The starting design is a 92-residue minibinder against UPF0235 protein HPP66_09035 from Planctomycetota.

Target sequence: MSNLAVQEINGGVVFTAKIVPGSRQTCVCGLLDEMLKIKVSAPPEKGKANKSLLDFLAKQLGVKKNAVSIISGKTSAVKSVQVLGISVEHLSKKLNLNKQSSDQ

Starting design: SEEELEEEERELRRLLRVARALKRRNRRLRRRYKRPPPIRIRVGGYPAILLPGSPGGFVVVKVKPGVLKLFPSVNEMERIVRRALKRLARRR

Predicted complex (target, then binder):
């Protein structure tokens, strides 16, 4: 079990996502080593995986697609993600980390 | 370095005091309020906020300007910090 390290920036937050392969649907599956662990359904081509990830996060956090970007690690399983227009409190609420621990 | 390890230990012990204080206050407020207000404390210079919303709250601790640690709950915060202290003790 871990915490999530979050950096406050002007107008948003930055955190690290660890991308792991999944078998069904893209989902947040917990915290790992101060990173947000995200299962991604069947590994797609690299560019399409990033777009799918950003679309998923925008929906999960309730923000516009253009508010979410990968600022580092576009070709890596470990990515720095920036989300504009939210606070750490908003991030935590939308991720619902307490409920995510019921991994099936 | 030895100085870095000592500072890390001091930080973790401060975080542990924060977690315990939040846990005690949260228990008391939940007895008094159906929906308790956020709990704000400062222990050893660490401002911390427990947001006791559904599903049981989360903890945000400002450890440095612009640097936050987000814990899923006050119970998990204590557990995570205690584990980190144990790991640090093995490195020394």
């Amino acid at each position: 079990m871990s915490n999530l390290a979050v950096q406050e920036i002007n107008g948003g937050v930055v955190f690290t996502a660890k991308i792991v392969p999944g078998s069904r649907q893209t989902c947040v599956c917990g915290l790992l080593d101060e990173m947000l662990k995200i299962k991604v359904s069947a590994p797609p081509e690299k560019g399409k995986a990033n777009k799918s990830l950003l679309d998923f996060l925008a929906k999960q956090l309730g923000v516009k697609k253009n508010a979410v970007s990968i600022i580092s690690g576009k070709t890596s399983a470990v990515k720095s993600v920036q989300v504009l227009g939210i606070s750490v409190e908003h991030l935590s609420k939308k991720l619902n980390l307490n409920k995510q621990s019921s991994d099936q | 370095s030895e100085e870095e390890l000592e500072e890390e230990e001091r930080e973790l012990r401060r975080l542990l005091r924060v977690a315990r204080a939040l846990k005690r206050r949260n228990r008391r407020l939940r007895r008094r309020y159906k929906r308790p207000p956020p709990i704000r404390i400062r222990v050893g210079g660490y401002p911390a906020i427990l947001l006791p919303g559904s599903p049981g709250g989360f903890v945000v601790v400002k450890v440095k300007p612009g640097v936050l640690k987000l814990f899923p709950s006050v119970n998990e915060m204590e557990r995570i910090v205690r584990r980190a202290l144990k790991r640090l003790a093995r490195r020394r």

The binder's fourth strand lies alongside a strand near the target's N terminus, with binder G66, L68 and L70 making backbone hydrogen bonds to target E8, V6 and L4. The binder's sheet also rests against a target helix at V88, E89 and S92, while its second helix covers target M1 and S2. All structures and effects here come from computer prediction, with nothing measured in a lab. Mutated positions always belong to the binder.

## Variant 1: position 70

Mutating L to Y at position 70 makes predicted affinity far lower. Binder L70, on the fourth strand, sits against target L4 and S92, and with tyrosine there is no reliable placement of the binder. The ring may be too large for this space.

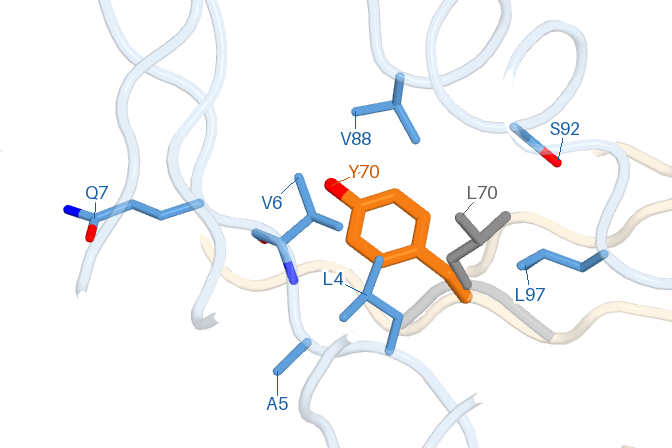
L (gray) to Y (orange) at position 70, overlaid on the earlier pose, with target residues including L4, V6 and S92 in blue. Each close-up shows one of several predicted models, with close polar atoms joined by dashes; a bond that most other predictions lack is treated as absent in the text.

## Variant 2: position 49

With I to M at position 49, the design ranks about the same. On the second strand, methionine rests against target E89, which isoleucine only grazes. The closer contact brings no clear benefit, and the mutation is not kept.

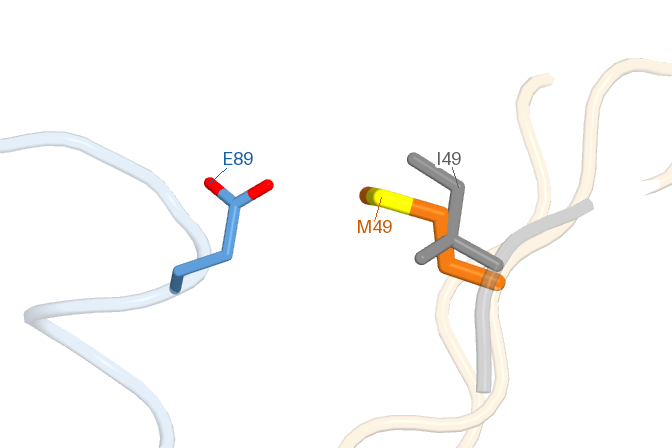
I to M at position 49, beside target E89.

## Variant 3: position 69

Changing K to Y at position 69 ranks far lower. Binder K69 forms a salt bridge from the fourth strand to target E34, whereas the variant has no dependable predicted arrangement. Losing that charge pair is a plausible cause.

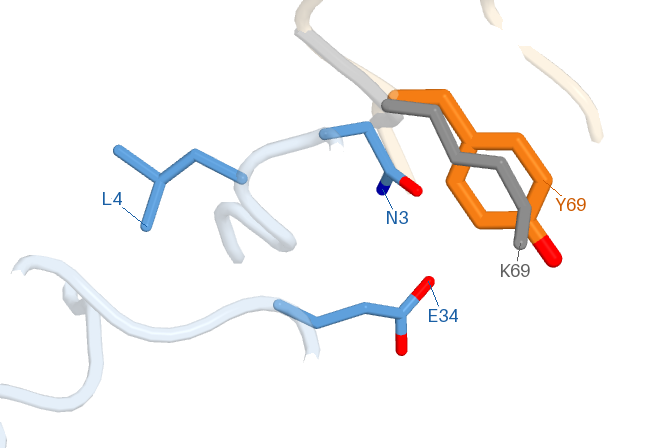
K to Y at position 69, overlaid on the earlier pose near target N3, L4 and E34.

## Variant 4: position 68

Predicted affinity is far higher with L to Y at position 68, and this variant becomes the running best. Like leucine, tyrosine bonds through its backbone to target V6 and lies against E8 and V88. Its broad ring and polar tip may better suit this partly greasy, partly charged patch. Elsewhere, binder L12 and L51 gain contacts with target M1 and K93, while binder V60 and E76 loosen from target V88 and M1.

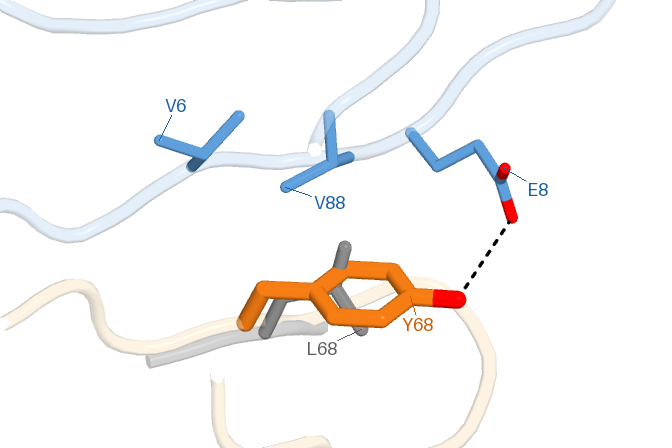
L to Y at position 68, with target V6, E8 and V88.

## Variant 5: positions 53, 58 and 71

Together, G to K at position 53, F to A at position 58 and F to E at position 71 rank far lower than the running best. Beforehand, binder G53 skims target N98 from a loop, binder F58 meets target N96, L97 and N98, and binder F71 covers target N3. The variant cannot be placed with confidence. Removing both rings may cost packing, but no mutation is isolated.

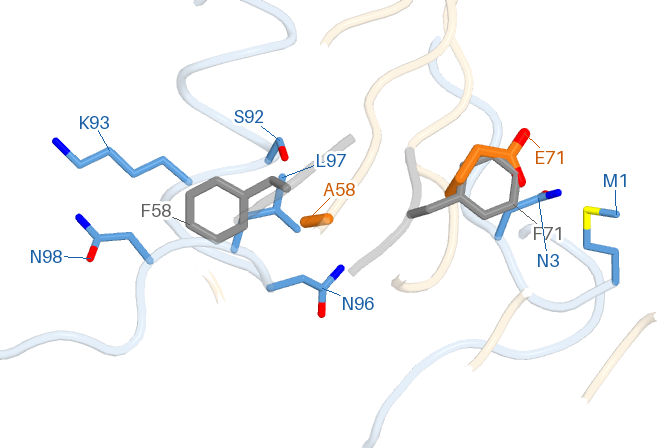
F to A at position 58 and F to E at position 71, near target N3, N96, L97 and N98.

## Variant 6: positions 51, 57 and 60

Combining L to Y at position 51, G to I at position 57 and V to T at position 60 lowers predicted affinity. On the second strand, binder Y51 adds a hydrogen bond to target E89 but loses leucine's contact with target K93. Positions 57 and 60, on the third strand, make only glancing contacts before and after. A new hydrogen bond does not guarantee a net gain.

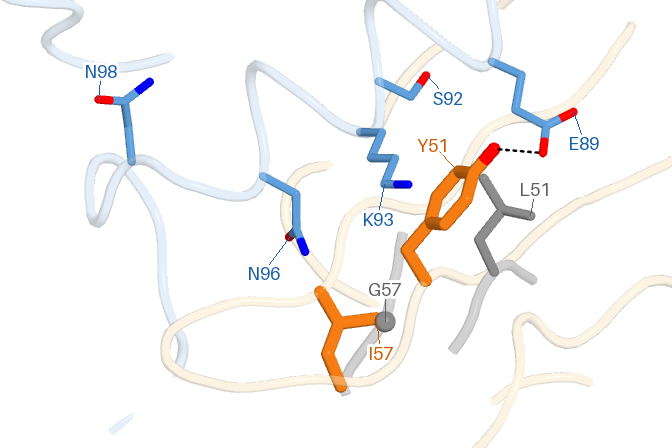
L to Y at position 51 and G to I at position 57, near target E89, K93, N96 and N98.

## Variant 7: positions 31, 58 and 80

The design ranks lower with R to K at position 31, F to A at position 58 and I to L at position 80. Position 31 has no stable target contact either way. Alanine gives up the ring's packing against the target's N96 to N98 loop, and binder L80 keeps target S2 but loses M1. Either loss could contribute.

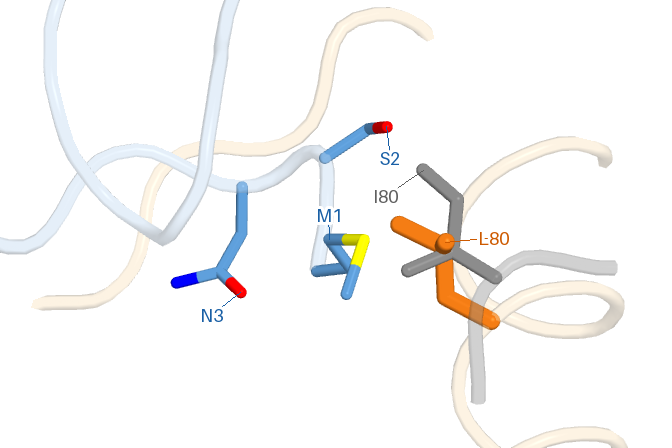
I to L at position 80, with target M1, S2 and N3.

## Variant 8: position 71

Mutating F to Y at position 71 leaves predicted affinity essentially unchanged. Both rings rest on target N3, so the hydroxyl appears to add little. The running best keeps F71.

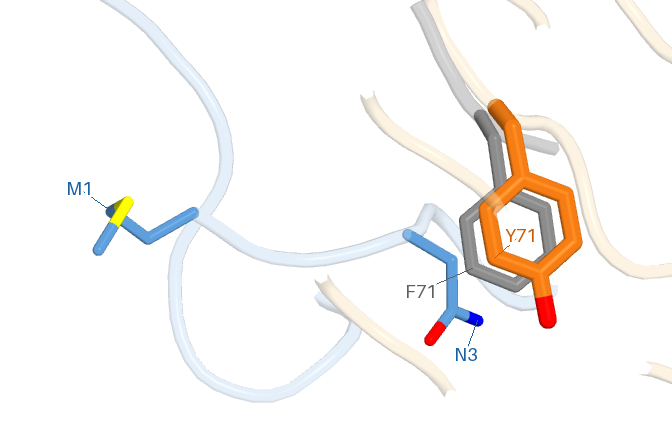
F to Y at position 71, beside target M1 and N3.

## Variant 9: position 70

With L to D at position 70, the variant ranks far lower. In the running best, leucine nestles against target L4, V6 and S92, while aspartate yields no trustworthy pose. Burying a charge in this largely nonpolar site is probably costly.

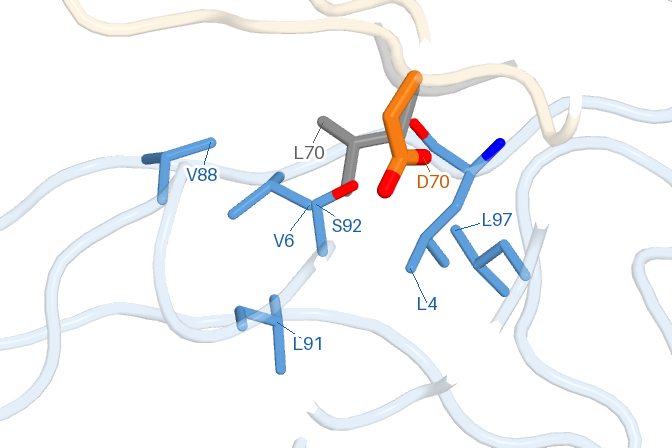
L to D at position 70, overlaid on the earlier pose near target L4, V6 and S92.

## Variant 10: position 70

Predicted affinity is far lower for L to R at position 70. Leucine's fit against target L4, V6 and S92 again gives way to an uncertain placement. Taken together, tyrosine, aspartate and arginine suggest that this site prefers a medium-sized hydrophobic side chain.

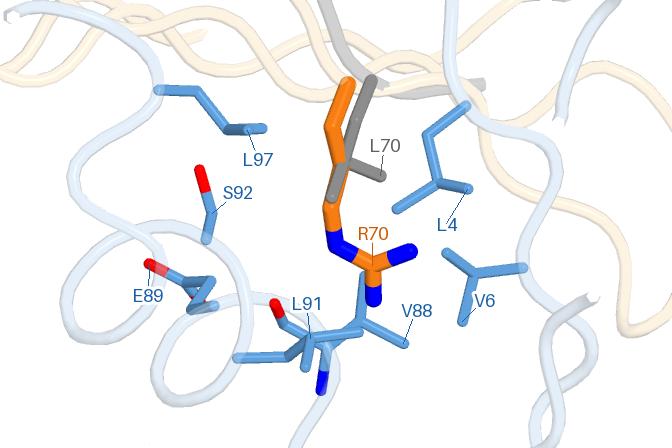
L to R at position 70, overlaid on the earlier pose near target L4, V6, V88 and S92.

## Variant 11: position 57

On its own, G to I at position 57 ranks lower. Glycine brushes target N98, and isoleucine finds no lasting partner. Target M1 also exchanges binder L12 for binder P72. These small shifts do not clearly explain the drop.

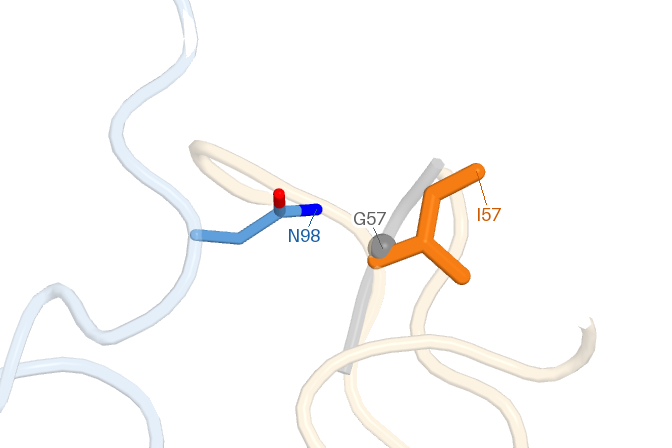
G to I at position 57, near target N98.

## Variant 12: position 68

Changing Y to N at position 68 gives far lower predicted affinity. Asparagine keeps the backbone pairing with target V6, adds a hydrogen bond to that backbone and still touches target V88, but no longer lies against E8. The ring's coverage seems to matter more than the extra bond.

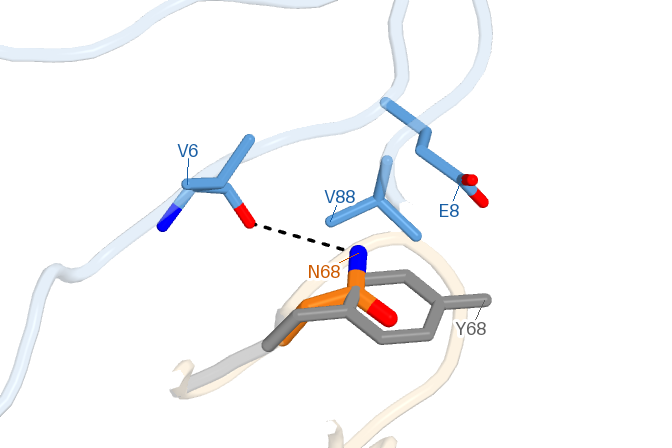
Y to N at position 68, with target V6, E8 and V88.

## Variant 13: positions 58, 76 and 84

A variant carrying F to L at position 58, E to L at position 76 and A to R at position 84 ranks far lower. In the running best, binder F58 covers target N96 to N98, binder E76 grazes the target's C-terminal tail, and binder A84 meets target M1. The new complex is too uncertain to interpret, and the mutations' effects cannot be separated.

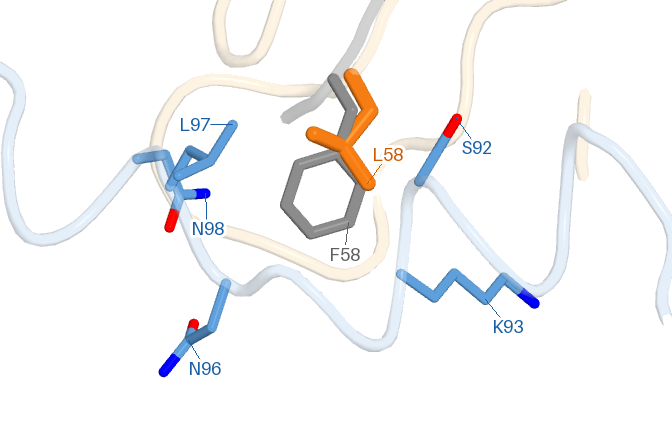
F to L at position 58, near target S92, N96, L97 and N98.

## Variant 14: positions 35, 54 and 68

With R to K at position 35, S to T at position 54 and Y to K at position 68, predicted affinity is far lower. Loop position 35 has no steady partner in either design, while binder T54 loses serine's hydrogen bond with target N98. Binder K68 retains contact with target V6, E8 and V88 and adds a salt bridge to E8. Losing the ring, the loop bond or both may outweigh that addition.

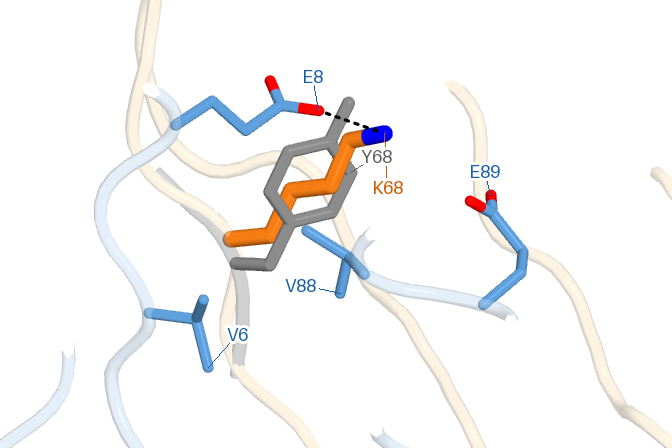
Y to K at position 68, with target V6, E8, V88 and E89.

## Variant 15: position 57

Mutating G to Y at position 57 ranks higher, and Y57 joins Y68 in the running best. Glycine's faint contact with target N98 disappears, and tyrosine makes no persistent contact of its own. The contacts do not explain why tyrosine helps where isoleucine hurts.

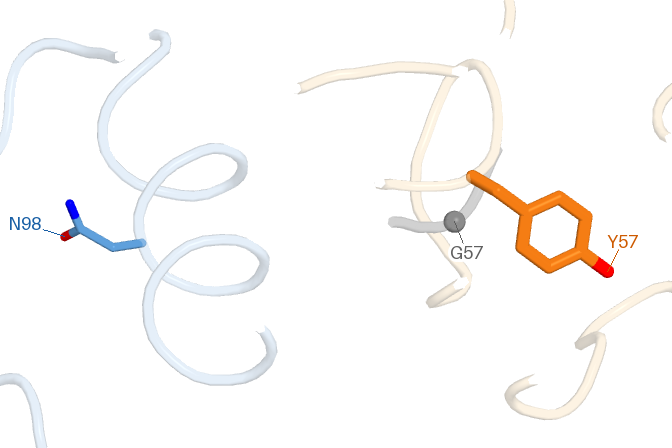
G to Y at position 57, near target N98.

## Variant 16: positions 60, 80 and 84

Predicted affinity is far lower after V to G at position 60, I to Y at position 80 and A to F at position 84. Glycine loses valine's light touch on target V88 and S92. On the second helix, binder Y80 gives up target M1 and S2 and only skims N3 and E34, while binder F84 loses alanine's slight contact with target M1. The whole binder shifts, perhaps because the larger rings fit poorly against the target's N terminus.

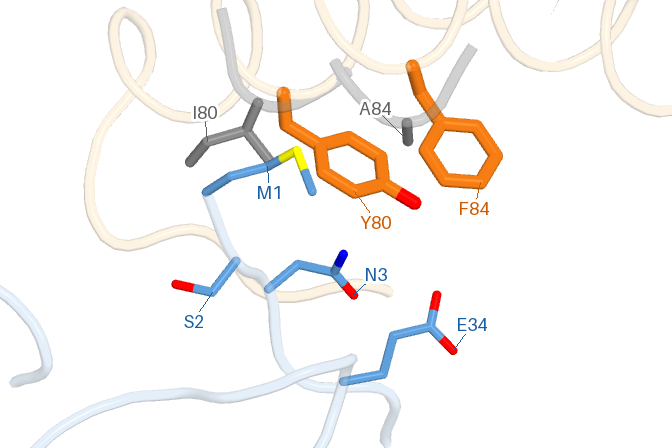
I to Y at position 80 and A to F at position 84, with target M1, S2, N3 and E34.

## Variant 17: positions 57, 58 and 71

The combination of Y to G at position 57, F to P at position 58 and F to Y at position 71 ranks higher and becomes the running best. Binder G57 again brushes target N98, and binder Y71 keeps the ring on target N3. Just before this change, binder F58 lies against target L31, S92 and N96, whereas proline only grazes target S92 and N98. Meanwhile, binder L70 gains target L91, and binder P72 gains target L31 and L97. The fourth strand and following loop may be settling closer, though no single mutation can take the credit.

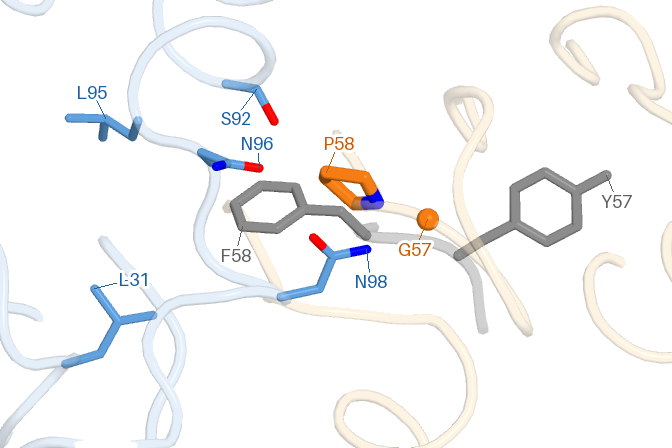
F to P at position 58 and Y to G at position 57, near target L31, S92, N96 and N98.

## Variant 18: position 68

Made alone, Y to K at position 68 lowers predicted affinity. Lysine keeps contact with target V6 and V88 and replaces tyrosine's hydrogen bond to target E8 with a salt bridge, while binder L70 loses target L91. A complementary charge apparently cannot make up for the ring.

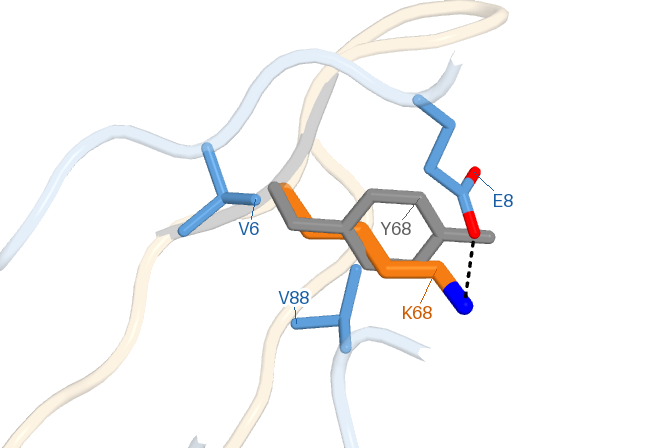
Y to K at position 68, beside target V6, E8 and V88.

## What the predictions favor

The best design overall is variant 17, which ranks far higher than the start and has a confidently predicted interface. It carries F to P at position 58, L to Y at position 68 and F to Y at position 71.

Final design: SEEELEEEERELRRLLRVARALKRRNRRLRRRYKRPPPIRIRVGGYPAILLPGSPGGPVVVKVKPGVYKLYPSVNEMERIVRRALKRLARRR

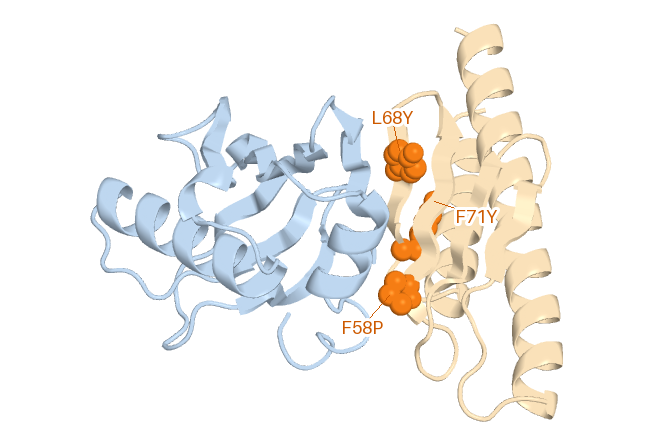
The final complex, with the target pale blue, the binder pale orange and side chains that differ from the start as orange spheres.

The predictions favor a binder strand paired with the target's backbone at L4 and V6. Along it, they prefer tyrosine at position 68 to cover target E8 and V88, lysine at 69 to pair with target E34, and leucine at 70 to fill the space between the target's strand and helix. Either phenylalanine or tyrosine at 71 serves against target N3.

Around this core, the best model places binder R40 and I49 at target E89, binder L51 at target K93, binder P72 at target L31 and L97, and binder I80 at target M1 and S2. Support for these side chains is less direct, and proline at 58 is favored only as part of a combination.

The predictions argue against charge or a bulky ring at position 70, tyrosine at 69, isoleucine at 57, and trading the ring at 68 for a hydrogen bond or salt bridge. Large side chains at 80 and 84 also deserve caution, although they appear only alongside other mutations.